The target is a bacterial MIP18 family-like domain-containing protein.

Target sequence: MEASVISLFRCAMNELENAILEKLRTVIDPETNLDVIRMRLVDHLSVNAEGQVNYLFRPSSFLCPIAIPLALAIKKAVSEVNGVTSQKITVDSFIMAKELENLLNEESSHENSRNSRTESRP

Starting binder: RRLKEELKEKFYELLKKNGDGSSYVYEYFAAFLEYIDEQDFSDKEIEKAFKLLIKLFKKIFKES

Computed backbone of the complex, before any changes:
Amino acid sequence: MEASVISLFRCAMNELENAILEKLRTVIDPETNLDVIRMRLVDHLSVNAEGQVNYLFRPSSFLCPIAIPLALAIKKAVSEVNGVTSQKITVDSFIMAKELENLLNEESSHENSRNSRTESRP
Amino acid sequence: RRLKEELKEKFYELLKKNGDGSSYVYEYFAAFLEYIDEQDFSDKEIEKAFKLLIKLFKKIFKES
């Protein structure tokens, strides 16, 4: 693979990651009035060439029900960034972590079926 | 709007049935509602959020 092509790819991915981070700085944790990036509620953020974003959501409180709408707000904010096509979200450190994770990824699970459709027979 | 009011009523019924009257439950519910109102969520998103909220509080009260 030519070095110039790899450099352009990394630059485009860095720009998309930066756009996502900037968007997430507008999402405010109502308990602290600080953005979710400063609060470290979003970790391990990465984006692939298809625009699929992966990240870990770790709420600040194990039992706080505000984590539910906050995670939805994070997902919505990421979806609004040009270039994002899908999200895979992992939830940790929350009493309902698996249930919230499943809720956040419901569309992503169905969207995976759509990707298979482009390769598979009718 | 209408969906939010229906879900609020269901949640208040849950609080009356299962709550111990502790102020932290009401504080979290108020914060949850305020945050939902500040966001431009779809009705489906709101419904999912409230269903999970109800499950969370049922789990807490059973563990208490």

All the structures and binding outcomes here are computed, and none has experimental support.

The first trial is L53F, in the binder's third helix, where Leu53 rests against the target's Pro65. Here's my read on the prediction: probably a loss in affinity, so the starting design remains our template. Phe53 still touches Pro65, but the binder's Phe57 no longer does, which suggests that the larger ring crowds its neighbor.

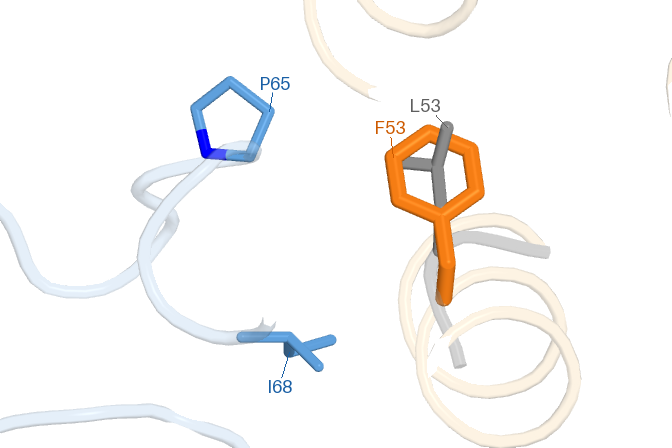
L53F near the target's Pro65 and Ile68, with the old side chain gray, the new one orange and target residues blue. These views use one predicted model apiece and draw its polar contacts as dashes; only those that persist from model to model count as bonds in the text.

Next comes F41Q. The binder's Phe41, in a loop, covers the target's Pro69, Leu72 and Ala73. This variant is predicted to be a far worse binder than the template, and we drop it. It finds no reliable placement on the target, presumably because a polar amide cannot replace an aromatic ring on that nonpolar patch.

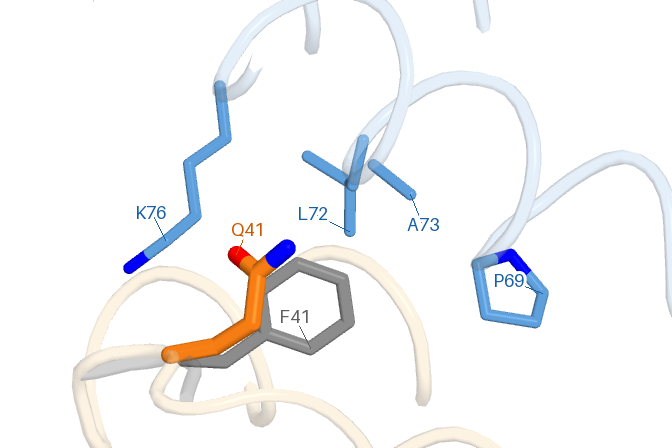
F41Q laid onto the earlier design's pose, with the target's Pro69, Leu72, Ala73 and Lys76.

Y28K+A31L changes the second helix, where Tyr28 touches the target's Pro65 and Ala31 its Ile66. So here's the deal: the variant is predicted to bind better, and it becomes the template. Lys28 stays on Pro65 and adds a salt bridge to the target's Glu31, while Leu31 offers Ile66 a larger hydrophobic side chain. Either or both could be responsible.

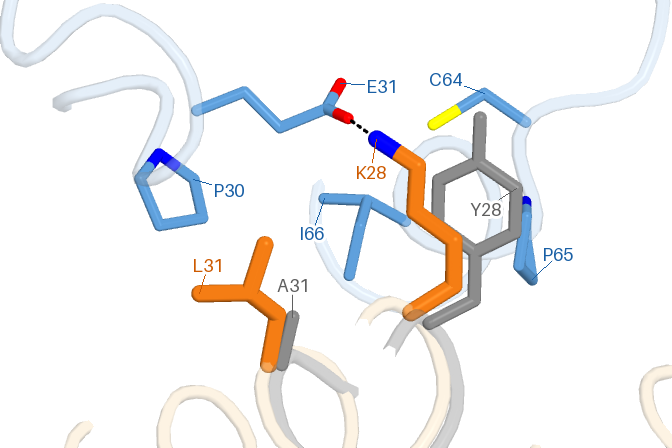
Y28K+A31L with the target's Glu31, Pro65 and Ile66.

L56V shortens a third-helix residue lying against the target's Pro65 and Met96. The predicted consequence is strengthened binding, and we keep it. Val56 retains both partners. Elsewhere, the binder's Lys48 packs closer to the target's Glu106, and its Ile36 leaves Pro69. Perhaps the smaller side chain lets the helix settle more comfortably.

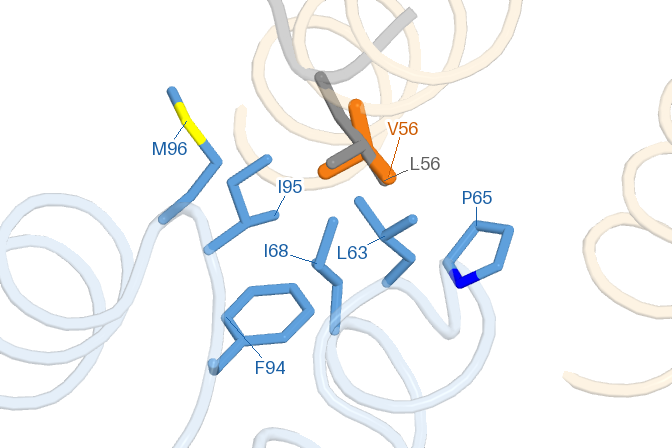
L56V with the target's Pro65, Ile95 and Met96.

K28W replaces the lysine that pairs with the target's Glu31 and touches Pro65. My read of the model is that affinity probably falls, so Lys28 stays. Trp28 spreads over the target's Leu63, Cys64 and Pro65, but that seems poor compensation for the salt bridge. The binder's Glu45 also ends up near a like charge, the target's Glu107.

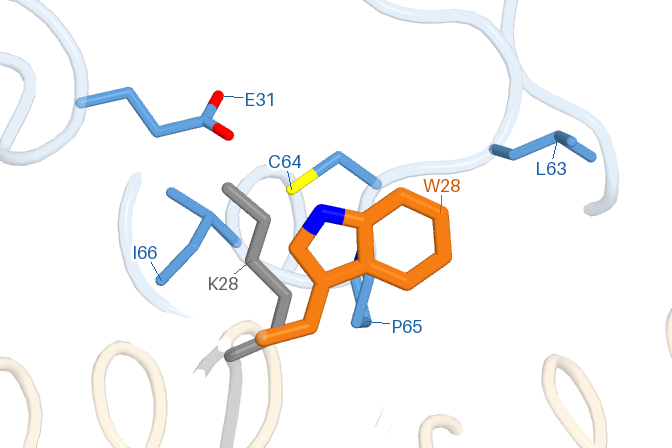
K28W with the target's Glu31, Leu63, Cys64 and Pro65.

Now consider Y35I+E45L. Tyr35, in the second helix, hydrogen-bonds to the backbone of the target's Ile28 and contacts Pro30, Pro69, Leu70 and Ala73. Glu45, in the third, only grazes the target's Leu72. The variant is a better predicted binder than the template and takes its place. Ile35 gives up the hydrogen bond and Ala73 but holds the rest, while Leu45 meets the target's Leu72 and Leu103. Trading a charge for hydrophobic packing may help, though the two mutations share the result.

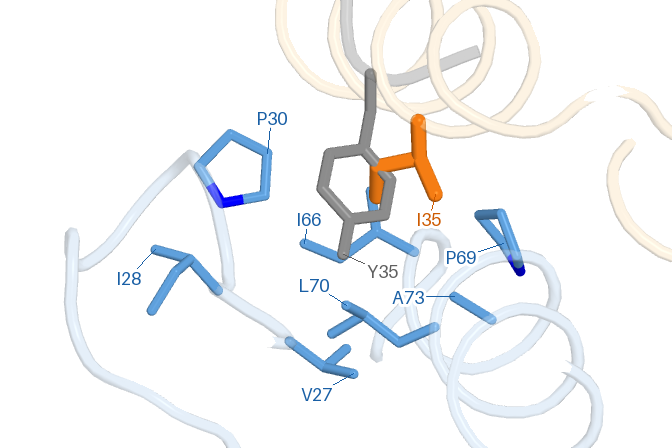
Y35I with the target's Ile28, Pro30, Pro69, Leu70 and Ala73.

We return to L53F, with Leu53 now touching the target's Pro65 and Ile68. The deal here is that the variant is expected to bind worse, so the template stands. Phe53 keeps Pro65 but loses Ile68, and despite new contacts elsewhere, the flat ring appears to fit less well than leucine.

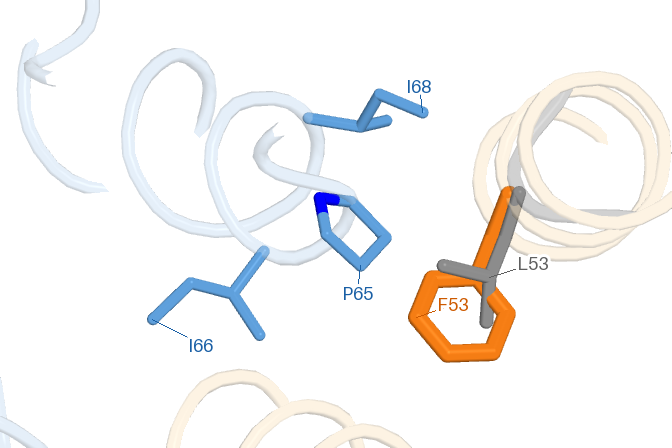
L53F with the target's Pro65, Ile66 and Ile68.

In E34S+L52T, the second helix's Glu34 starts against the target's Pro30, and the third helix's Leu52 against Ile68, Met96, Glu99 and Leu100. The computed consequence is preserved binding, and the template is unchanged. Ser34 hardly reaches Pro30. Thr52 loses Leu100 but hydrogen-bonds to Glu99, which may offset the reduced packing.

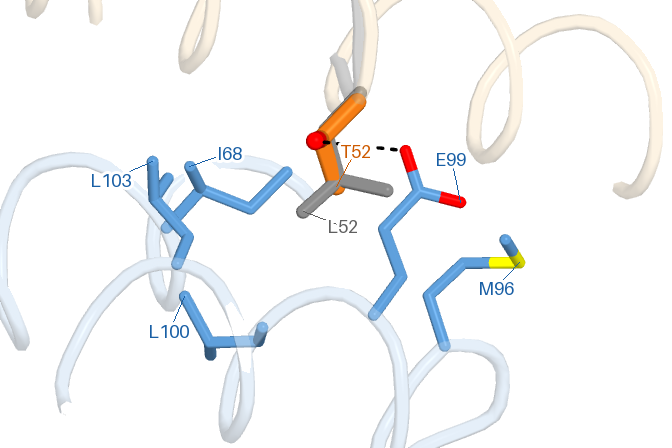
L52T with the target's Ile68, Met96, Glu99 and Leu100.

I36L+L53W alters Ile36, which sits on the target's Pro69, and Leu53, on its Pro65 and Ile68. I read the prediction as a probable large loss in affinity, and neither mutation is kept. Leu36 adds the target's Leu72. Trp53 hydrogen-bonds to the Pro65 backbone and retains Ile68, but the binder's Val56 comes off Pro65. Crowding at 53 would agree with the phenylalanine trials, although Leu36 may contribute.

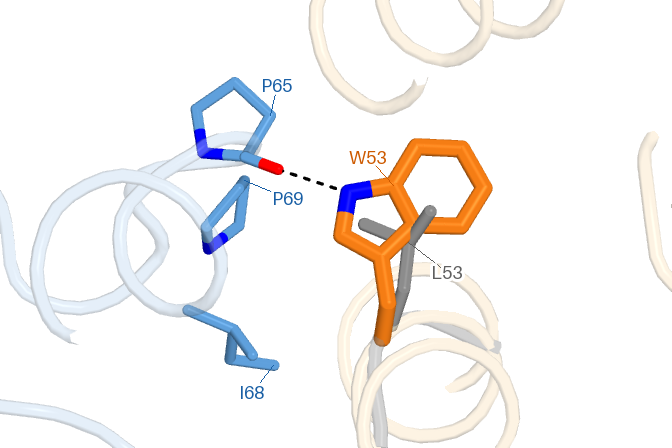
L53W with the target's Pro65, Ile68 and Pro69.

K44T changes a third-helix lysine with no lasting target contact. The modelled variant is a worse binder than the template, so Lys44 stays. Thr44 makes no lasting contact either, leaving the result unexplained by the interface. Threonine's weaker preference for helices is one possibility.

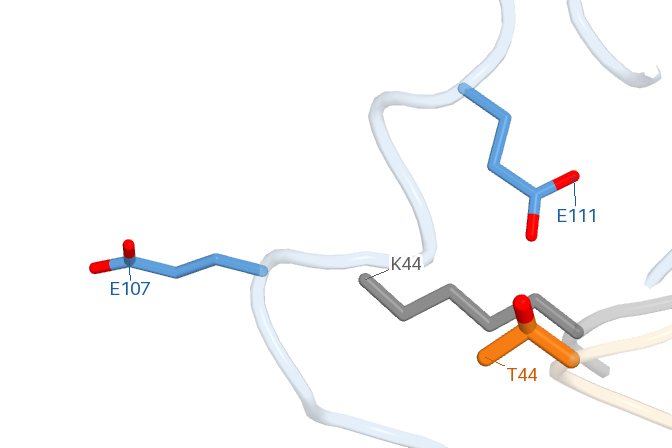
K44T with the target's Glu107 and Glu111.

For K55I+V56T, the binder's Lys55 begins by brushing the target's Met96, and Val56 rests on its Pro65. Here's how it comes out: the variant is predicted to bind worse, and we set it aside. Ile55 packs against Met96, and Thr56 reaches the target's Pro65, Phe94 and Met96. A hydroxyl in those nonpolar surroundings could be costly, but so could losing the lysine.

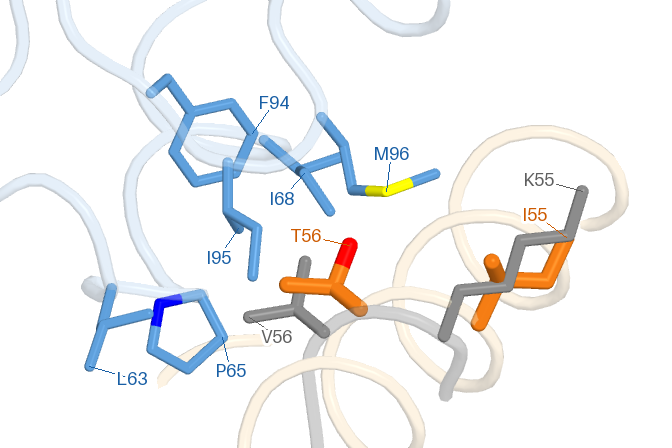
K55I+V56T with the target's Pro65, Phe94 and Met96.

K4F+K59I replaces Lys4, in the first helix and without steady target contact, and Lys59, which lies along the target's Ile95. The expected consequence is stronger binding, and this becomes the template. Phe4 remains off the interface, while Ile59 keeps Ile95. A hydrophobic partner plausibly suits Ile95 better, but an effect of Phe4 on the binder's fold cannot be excluded.

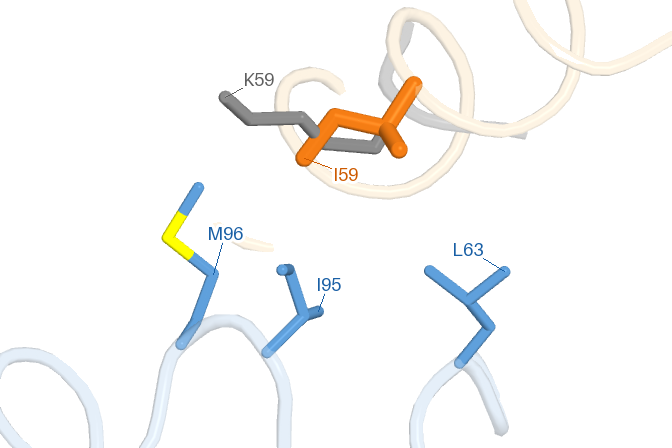
K59I with the target's Leu63, Ile95 and Met96.

N18Y+K28W changes the first helix's Asn18, which has no regular partner on the target, and Lys28, which contacts the target's Glu31 and Pro65. My reading of this prediction is that affinity probably drops sharply, so we keep the template. Tyr18 finds no partner either. Trp28 retains Pro65 and hydrogen-bonds to Glu31, likely a weak substitute for the salt bridge, and the binder's Glu34 leaves the target's Pro30.

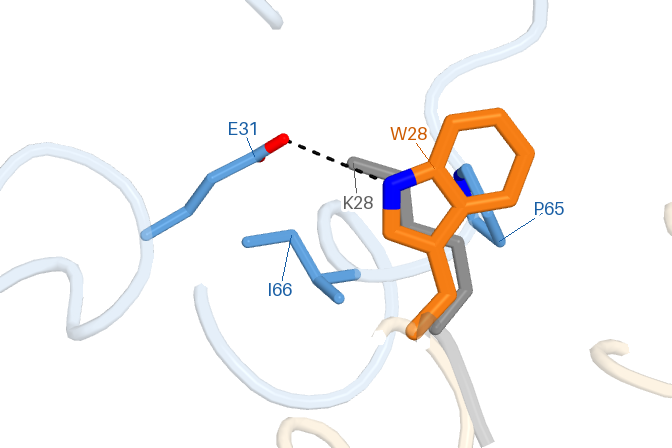
K28W with the target's Glu31, Pro65 and Ile66.

Next is L45A+K48R, in the third helix. Leu45 contacts the target's Leu72, while Lys48 lies on its Leu103 and forms a salt bridge with Glu106. The variant is predicted to be a much poorer binder than the template and is discarded. Arg48 preserves the lysine's interactions, whereas Ala45 scarcely reaches Leu72. Lost packing at 45 is the likelier cause, though it is not isolated.

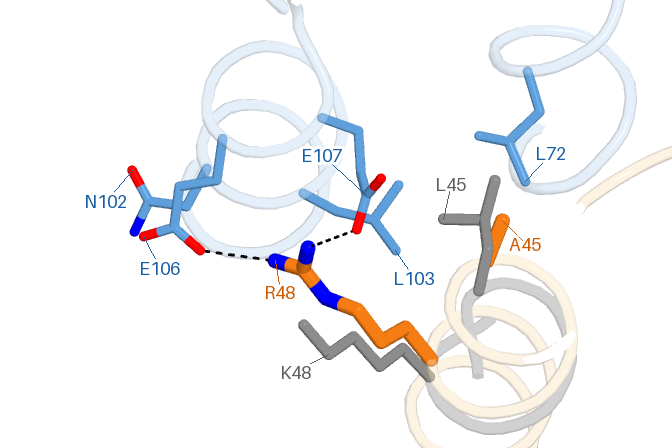
L45A+K48R with the target's Leu72, Leu103 and Glu106.

Now K28W comes alone, again removing the lysine at the target's Glu31 and Pro65. So here's the deal: it is computed to bind far worse, and Lys28 remains. Trp28 touches Pro65 and hydrogen-bonds to Glu31, and the binder's Glu34 again loses the target's Pro30. This mutation is enough for a large predicted loss, probably because a bulky neutral ring cannot supply the charge pairing.

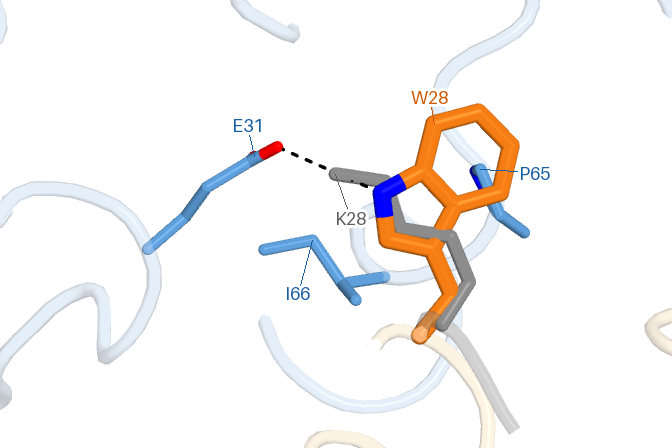
K28W alone, with the target's Glu31, Pro65 and Ile66.

S23P+K28W combines that replacement with a change at Ser23, a second-helix residue with no persistent target contact. The modelled consequence is weakened binding, and the template holds. Pro23 stays off the target, while Trp28 hydrogen-bonds to the target's Glu31 and touches Pro65 and Ile66. The loss is milder than with K28W alone, and the contacts do not clearly say why.

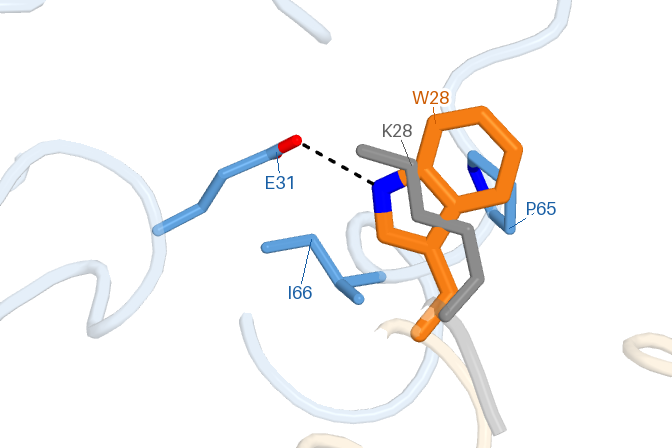
K28W from the S23P+K28W variant, with the target's Glu31, Pro65 and Ile66.

K28W+F57V changes the binder's Lys28 and Phe57, both touching the target's Pro65, with the lysine also paired to Glu31. Here's my read: probably a large loss in predicted affinity, so neither carries forward. Trp28 hydrogen-bonds to Glu31 and contacts the target's Cys64 and Pro65, while Val57 falls out of contact. Since K28W alone also fares badly, the cost of F57V is uncertain.

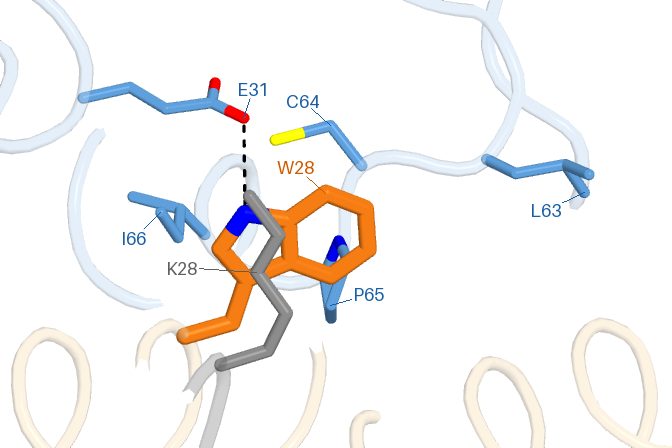
K28W from the K28W+F57V variant, with the target's Glu31, Cys64 and Pro65.

The best design carries K4F+Y28K+A31L+Y35I+E45L+L56V+K59I. It has a confidently modelled interface and is predicted to bind far better than the starting design.

Final binder: RRLFEELKEKFYELLKKNGDGSSYVYEKFALFLEIIDEQDFSDKLIEKAFKLLIKVFKIIFKES

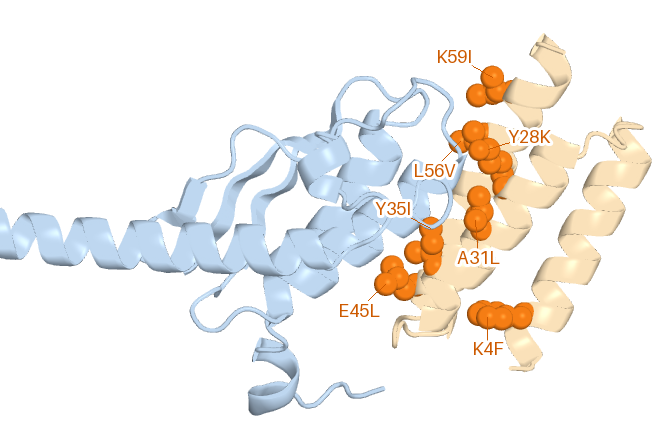
The final complex, with the target pale blue, the binder pale orange and side chains that differ from the start as orange spheres.

What does this target want? The predictions favor a mostly hydrophobic face built from the binder's second and third helices. Around the target's Pro65, they favor leucine at binder position 53 and a compact valine at 56, alongside Phe57. The binder's Phe32, Ile36 and Leu52 extend the packing over the target's Pro69 and Ile68, and an aromatic ring at 41, by the target's Leu72, appears especially important.

The favored design also has aliphatic side chains at 31 and 35 for the target's Pro30 and Ile66, at 45 for Leu72 and at 59 for Ile95, though each arrived with another mutation. Positive charges complete the interface, with the binder's Lys28 pairing with the target's Glu31 and its Lys48 with Glu106.

The predictions argue against tryptophan at 28, aromatic rings at 53, glutamine at 41 and threonine at 44, and more tentatively against alanine at 45 or a hydroxyl at 56. They favor side chains that fit the space and match the local charge, even when a larger one would touch more of the target.